# Fitting two helices to a Peptoniphilus protein

A lone tryptophan, the only one in the sequence shown here, sits on a strand of the DUF2922 domain-containing protein from Peptoniphilus. It belongs to a site that also takes in a helix and a loop, and a 91-residue minibinder meets this surface with two helices of its own.

Target sequence: MDKNTKTLRMNFFDEGGKPWTLTISNPKDNVAINEVKNVSDNIINNQLVEGKVGFVKTFNGAVIVTREEKPIE

Starting binder: SMALERRARRLERIIDRLIGIAQRTAAKMLAIRARLAEIAAADTGGGFDRERRALERRFDRLKAKTKRHFVPFFNAVVDLKDTEAKIAELQ

All structures and binding outcomes here are computational predictions, and none has been measured. Each mutant makes one swap in the binder and is compared with the running best, which at first is the starting design.

## The charged rim and the target's helix

Q: What does lysine in place of Val78 do on binder helix 2?

A: The mutant is predicted to bind far worse. Valine rests against the target's Lys28 and Glu35, while the lysine version cannot be placed reliably. A long, positive side chain may crowd this spot and repel Lys28, despite the acid nearby.

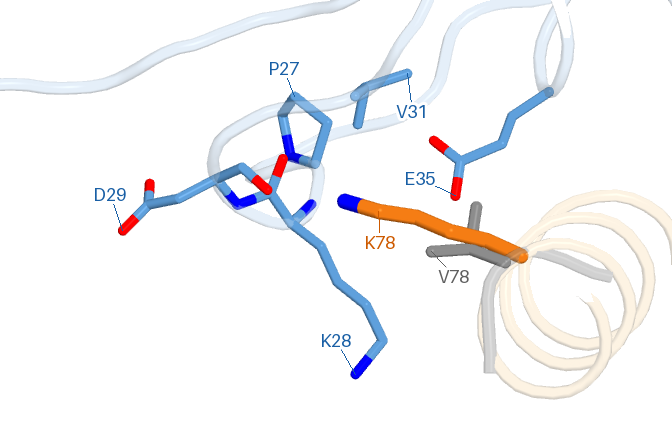
Lysine in place of Val78, laid onto the earlier design's pose, with the old side chain gray, the new one orange and target residues, including Lys28 and Glu35, blue. The close-ups each come from a single predicted structure, whose polar contacts are dashed; the description keeps to bonds found in a majority of the models.

Q: How does phenylalanine in place of Arg33 fare on helix 1?

A: This swap is predicted to be deleterious. Arginine forms a salt bridge with the target's Glu50 and hydrogen bonds to the backbone of Gly51 and Lys52. The mutant's pose is uncertain, but phenylalanine has no polar group to offer this loop, which may explain the loss.

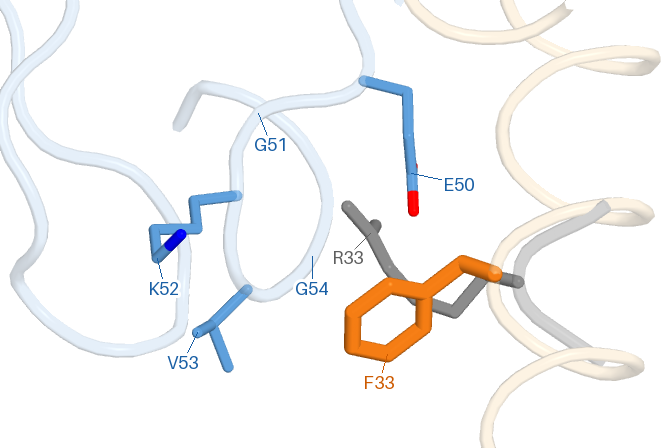
Phenylalanine in place of Arg33, laid onto the earlier design's pose beside target residues Glu50 to Gly54.

Q: What about histidine in place of Lys81, on helix 2?

A: The predicted effect is neutral, and lysine stays. Histidine keeps lysine's packing against the target's Glu35 and adds hydrogen bonds to Asn34 and Glu35, while binder Leu30 gains contact with target Phe55. The new bonds may only repay the cost of displacing water.

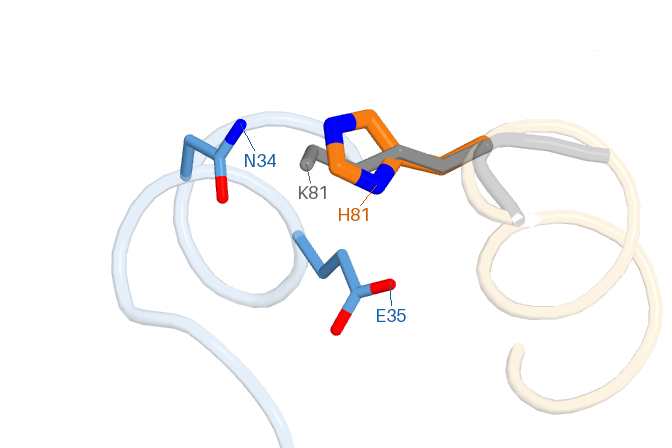
Histidine in place of Lys81, with target residues Asn34 and Glu35.

Q: What happens with serine in place of Phe73, on helix 2?

A: Binding is predicted to be worse. The ring lies against Val39 and Asn42 on the target's helix, and no dependable pose emerges with serine. A small, polar side chain probably leaves that surface uncovered.

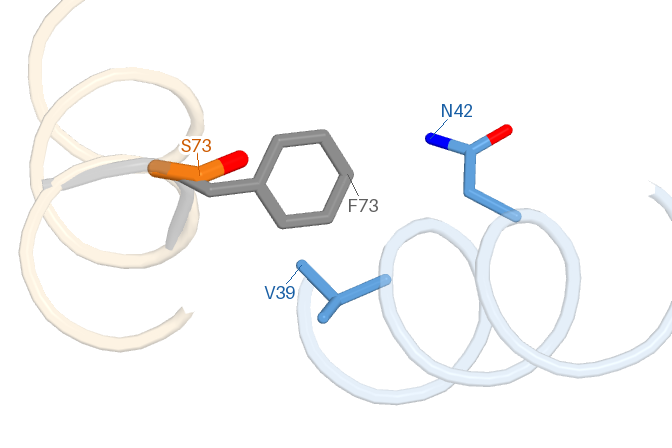
Serine in place of Phe73, with target residues Val39 and Asn42.

## Where the target's helix runs into a loop

Q: How does glutamate in place of Arg33 compare?

A: It is predicted to bind worse. Its position is unresolved, but reversing the charge would turn the salt bridge with the target's Glu50 into a repulsion. Glutamate also cannot donate hydrogen bonds to the loop's backbone as arginine does.

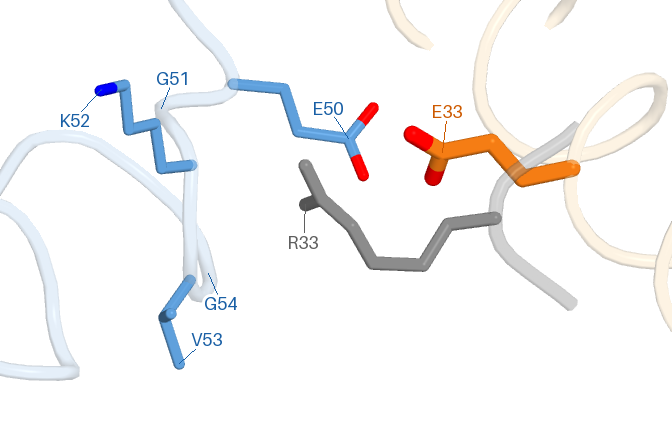
Glutamate in place of Arg33, beside target residues Glu50 to Gly54.

Q: What follows from methionine in place of Gln23, on helix 1?

A: The swap is predicted to be deleterious. Glutamine both leans on the target's Leu48 and hydrogen bonds to the backbone of Asn46. The mutant gives no trustworthy pose, though the likely cost is that bond, which methionine cannot replace.

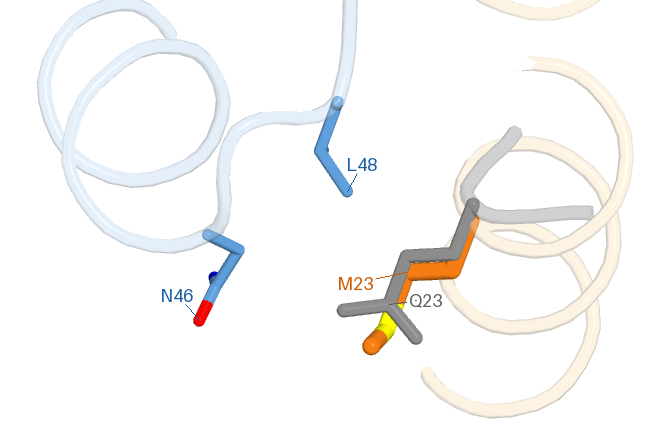
Methionine in place of Gln23, with target residues Asn46 and Leu48.

Q: What does asparagine in place of Arg33 do?

A: This mutant is predicted to bind far better and becomes the running best. Asparagine gives up the salt bridge and the bond to the target's Lys52, but hydrogen bonds to Glu50 and the Gly51 backbone. Elsewhere, binder Phe74 loses its packing with target Val36, as does binder Lys81 with target Glu35. Taken with the phenylalanine and glutamate results, this suggests that the loop suits a compact, neutral hydrogen bond donor, perhaps because it has less flexibility to surrender than arginine.

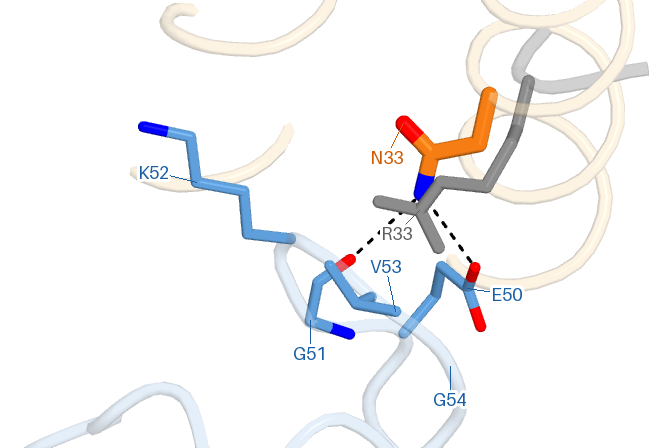
Asparagine in place of Arg33, beside target residues Glu50 to Gly54.

## The central face and its margins

Q: How does leucine in place of Phe73 fare?

A: It is predicted to be strongly deleterious. In the running best, the ring reaches the target's Val39, Asn42 and Leu48, whereas leucine holds no consistent contact. Since serine also loses ground, the position seems to need the ring's reach and breadth as well as its hydrophobicity.

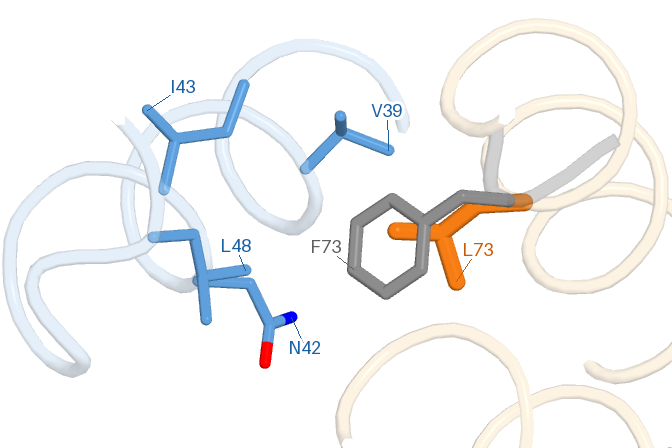
Leucine in place of Phe73, with target residues Val39, Asn42, Ile43 and Leu48.

Q: What about arginine in place of Phe59, on helix 2?

A: Predicted binding is far worse. Phenylalanine only grazes the target's Glu50, Gly51 and Lys52. Arginine finds no lasting partner, and binder Lys67 loses its packing against the target's tryptophan, Trp20. Such light local contacts do not explain so large a drop.

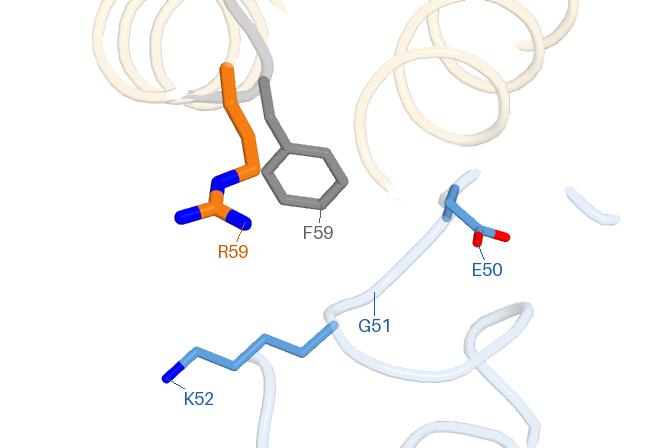
Arginine in place of Phe59, with target residues Glu50, Gly51 and Lys52.

Q: What happens with asparagine in place of Ala26, on helix 1?

A: The mutant is predicted to bind far worse. Alanine sits just within reach of the target's loop, from Gln47 to Glu50, and of Phe55. The new arrangement is uncertain, but a larger, polar group may find neither room nor partners there.

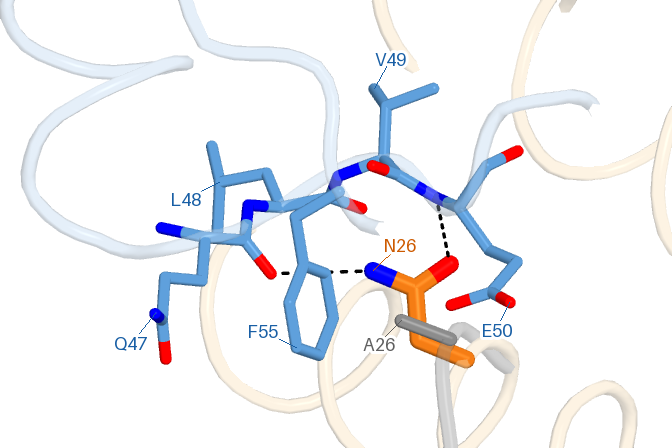
Asparagine in place of Ala26, with target residues Gln47 to Glu50 and Phe55.

Q: How does leucine in place of Lys81 compare?

A: The swap is predicted to be beneficial and is carried forward. Lysine by now only brushes the target's Asn38, while leucine settles against both Glu35 and Asn38. Even polar residues have carbon atoms to pack against, and covering them may count for more here than the hydrogen bonds that histidine offers in the starting design.

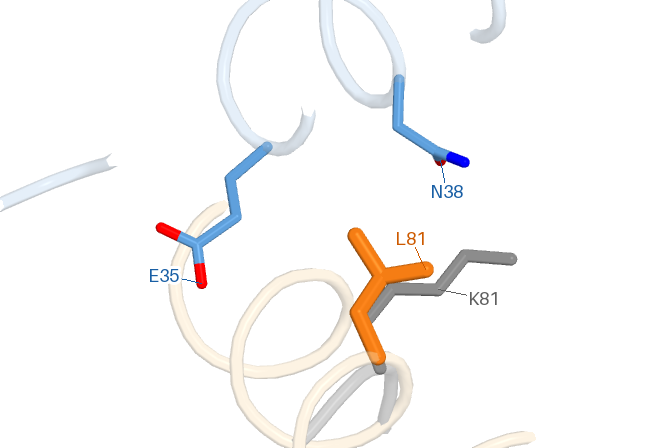
Leucine in place of Lys81, with target residues Glu35 and Asn38.

## From the loop across to the strand

Q: What does lysine in place of Leu30 do on helix 1?

A: It is predicted to be neutral, so leucine remains. Lysine preserves the packing against the target's Glu50, adds a salt bridge to it and reaches Phe55. Salt bridges near solvent often bring little net gain, which may be the case here.

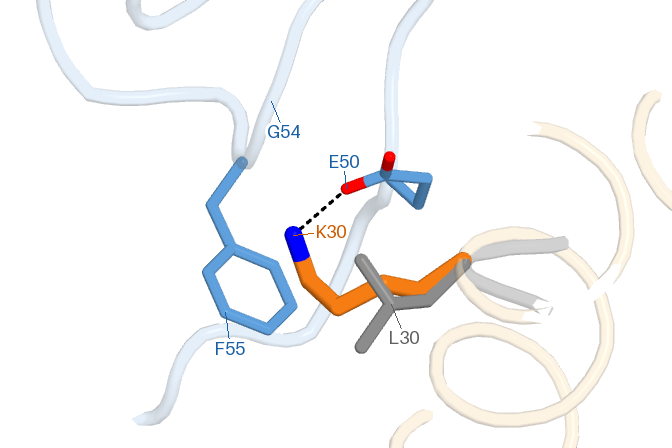
Lysine in place of Leu30, with target residues Glu50, Gly54 and Phe55.

Q: What follows from leucine in place of Ala26?

A: Binding is predicted to be worse. Alanine now nestles against the target's Val49, while leucine meets Leu48 and Phe55 instead. Binder Ile19 and Phe74 gain contacts with target Asn46 and Val31, respectively, but binder Met29 leaves target Glu50, and Asn33 loses its hydrogen bonds to the loop. As with asparagine at position 26, extra bulk may push the loop away.

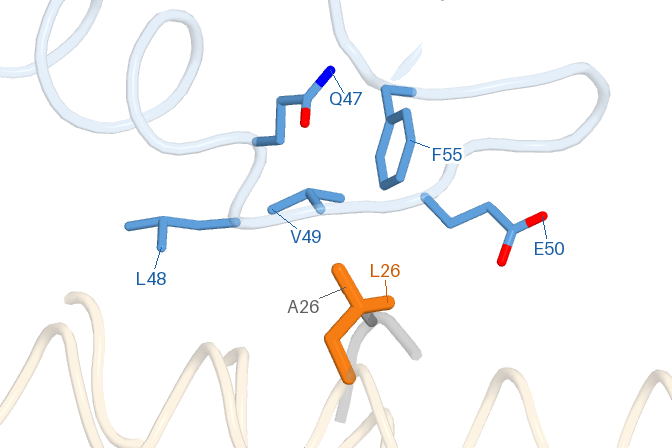
Leucine in place of Ala26, with target residues Gln47 to Glu50 and Phe55.

Q: How does leucine in place of Phe70 fare on helix 2?

A: The mutant is predicted to bind better and takes over as the running best. Leucine retains contact with the target's Trp20 and Leu22 but lets go of Ile43, Leu48 and Val49. Binder Val71 picks up target Ile24 and binder Phe73 picks up target Leu48, while binder Val77 loses target Asn38. The smaller side chain may let its neighbours seat more comfortably.

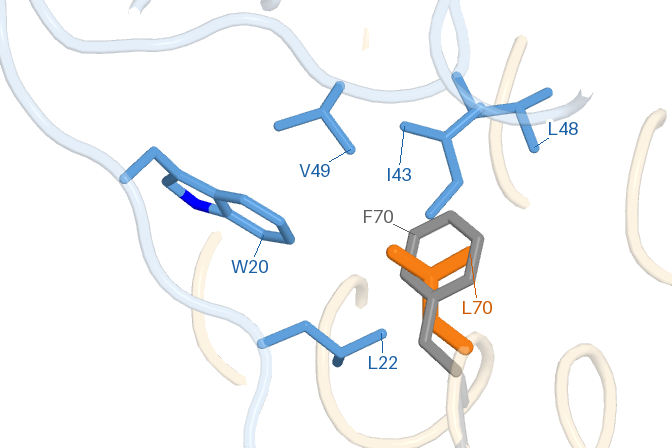
Leucine in place of Phe70, with target residues Trp20, Leu22, Ile43, Leu48 and Val49.

## The outer edges of the interface

Q: What about leucine in place of Ile19, on helix 1?

A: Predicted binding is about the same, and isoleucine is kept. Both side chains lie against the target's Asn46 and Leu48, so the position of the branch appears to matter little.

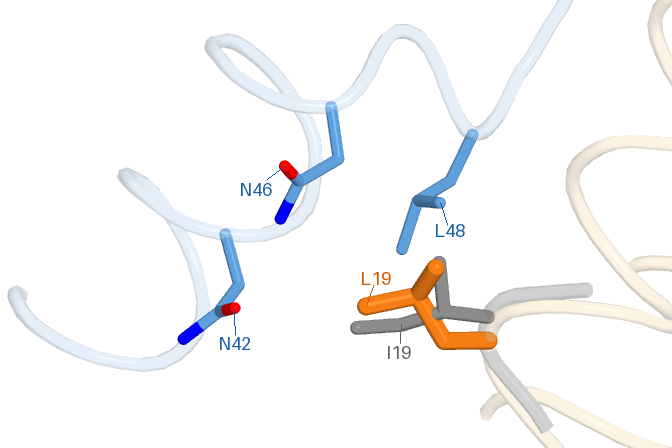
Leucine in place of Ile19, with target residues Asn42, Asn46 and Leu48.

Q: What happens with leucine in place of Asp82, on helix 2?

A: The swap is predicted to be neutral and is not kept. Aspartate pairs with the target's Lys28 but sits near the like charge of Glu35, which leucine merely skims. Binder Asp79 takes over the salt bridge, while Val78 loses its packing against that lysine. The gains and losses plausibly cancel.

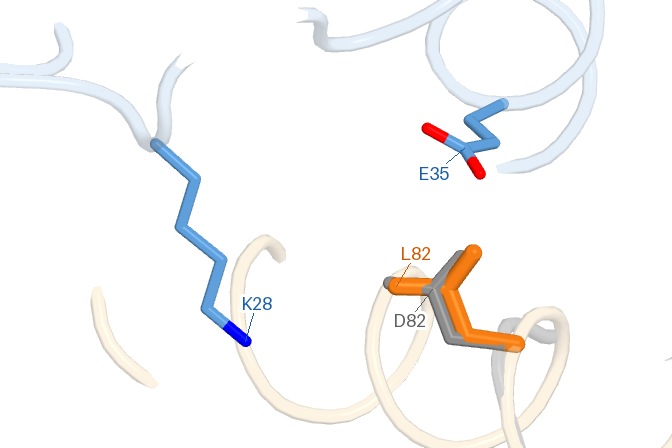
Leucine in place of Asp82, with target residues Lys28 and Glu35.

## The whole interface

The best design overall carries asparagine in place of Arg33, leucine in place of Phe70 and leucine in place of Lys81. It is predicted to bind far better than the start, and its interface is modelled with confidence.

Final binder: SMALERRARRLERIIDRLIGIAQRTAAKMLAINARLAEIAAADTGGGFDRERRALERRFDRLKAKTKRHLVPFFNAVVDLLDTEAKIAELQ

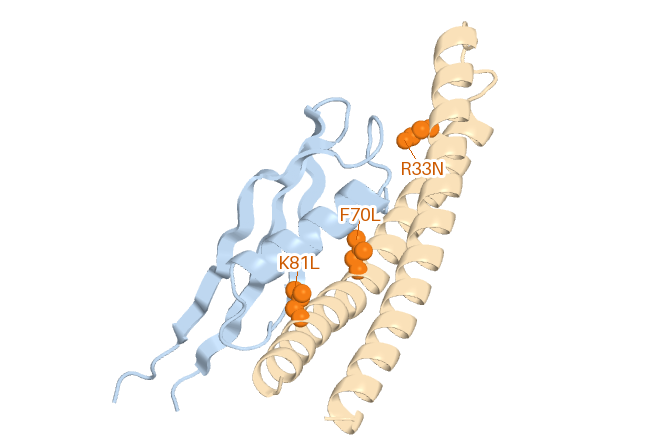
The final complex, with the target pale blue, the binder pale orange and the side chains that differ from the start as orange spheres.

On binder helix 2, the predictions favor a hydrophobic face with carefully matched sizes. That means a ring at 73 against the target's Val39, Asn42 and Leu48, leucine at 70 against Trp20 and Leu22, valine at 78, and leucine at 81 over Glu35 and Asn38. Binder Phe74 also looks central, meeting the target's Leu8, Met10, Ile24 and Val39, although no swap tests it.

On helix 1, they favor a close fit with short polar links: alanine at 26, glutamine at 23 bonding to the backbone of target Asn46, and asparagine at 33 bonding to target Glu50 and Gly51. Binder positions 19, 30 and 82 each tolerate the one alternative tried.

The changes to avoid, by these predictions, are positive side chains at 59 or 78, extra bulk at 26, a smaller residue at 73, and side chains that cannot donate a hydrogen bond at 23 or 33.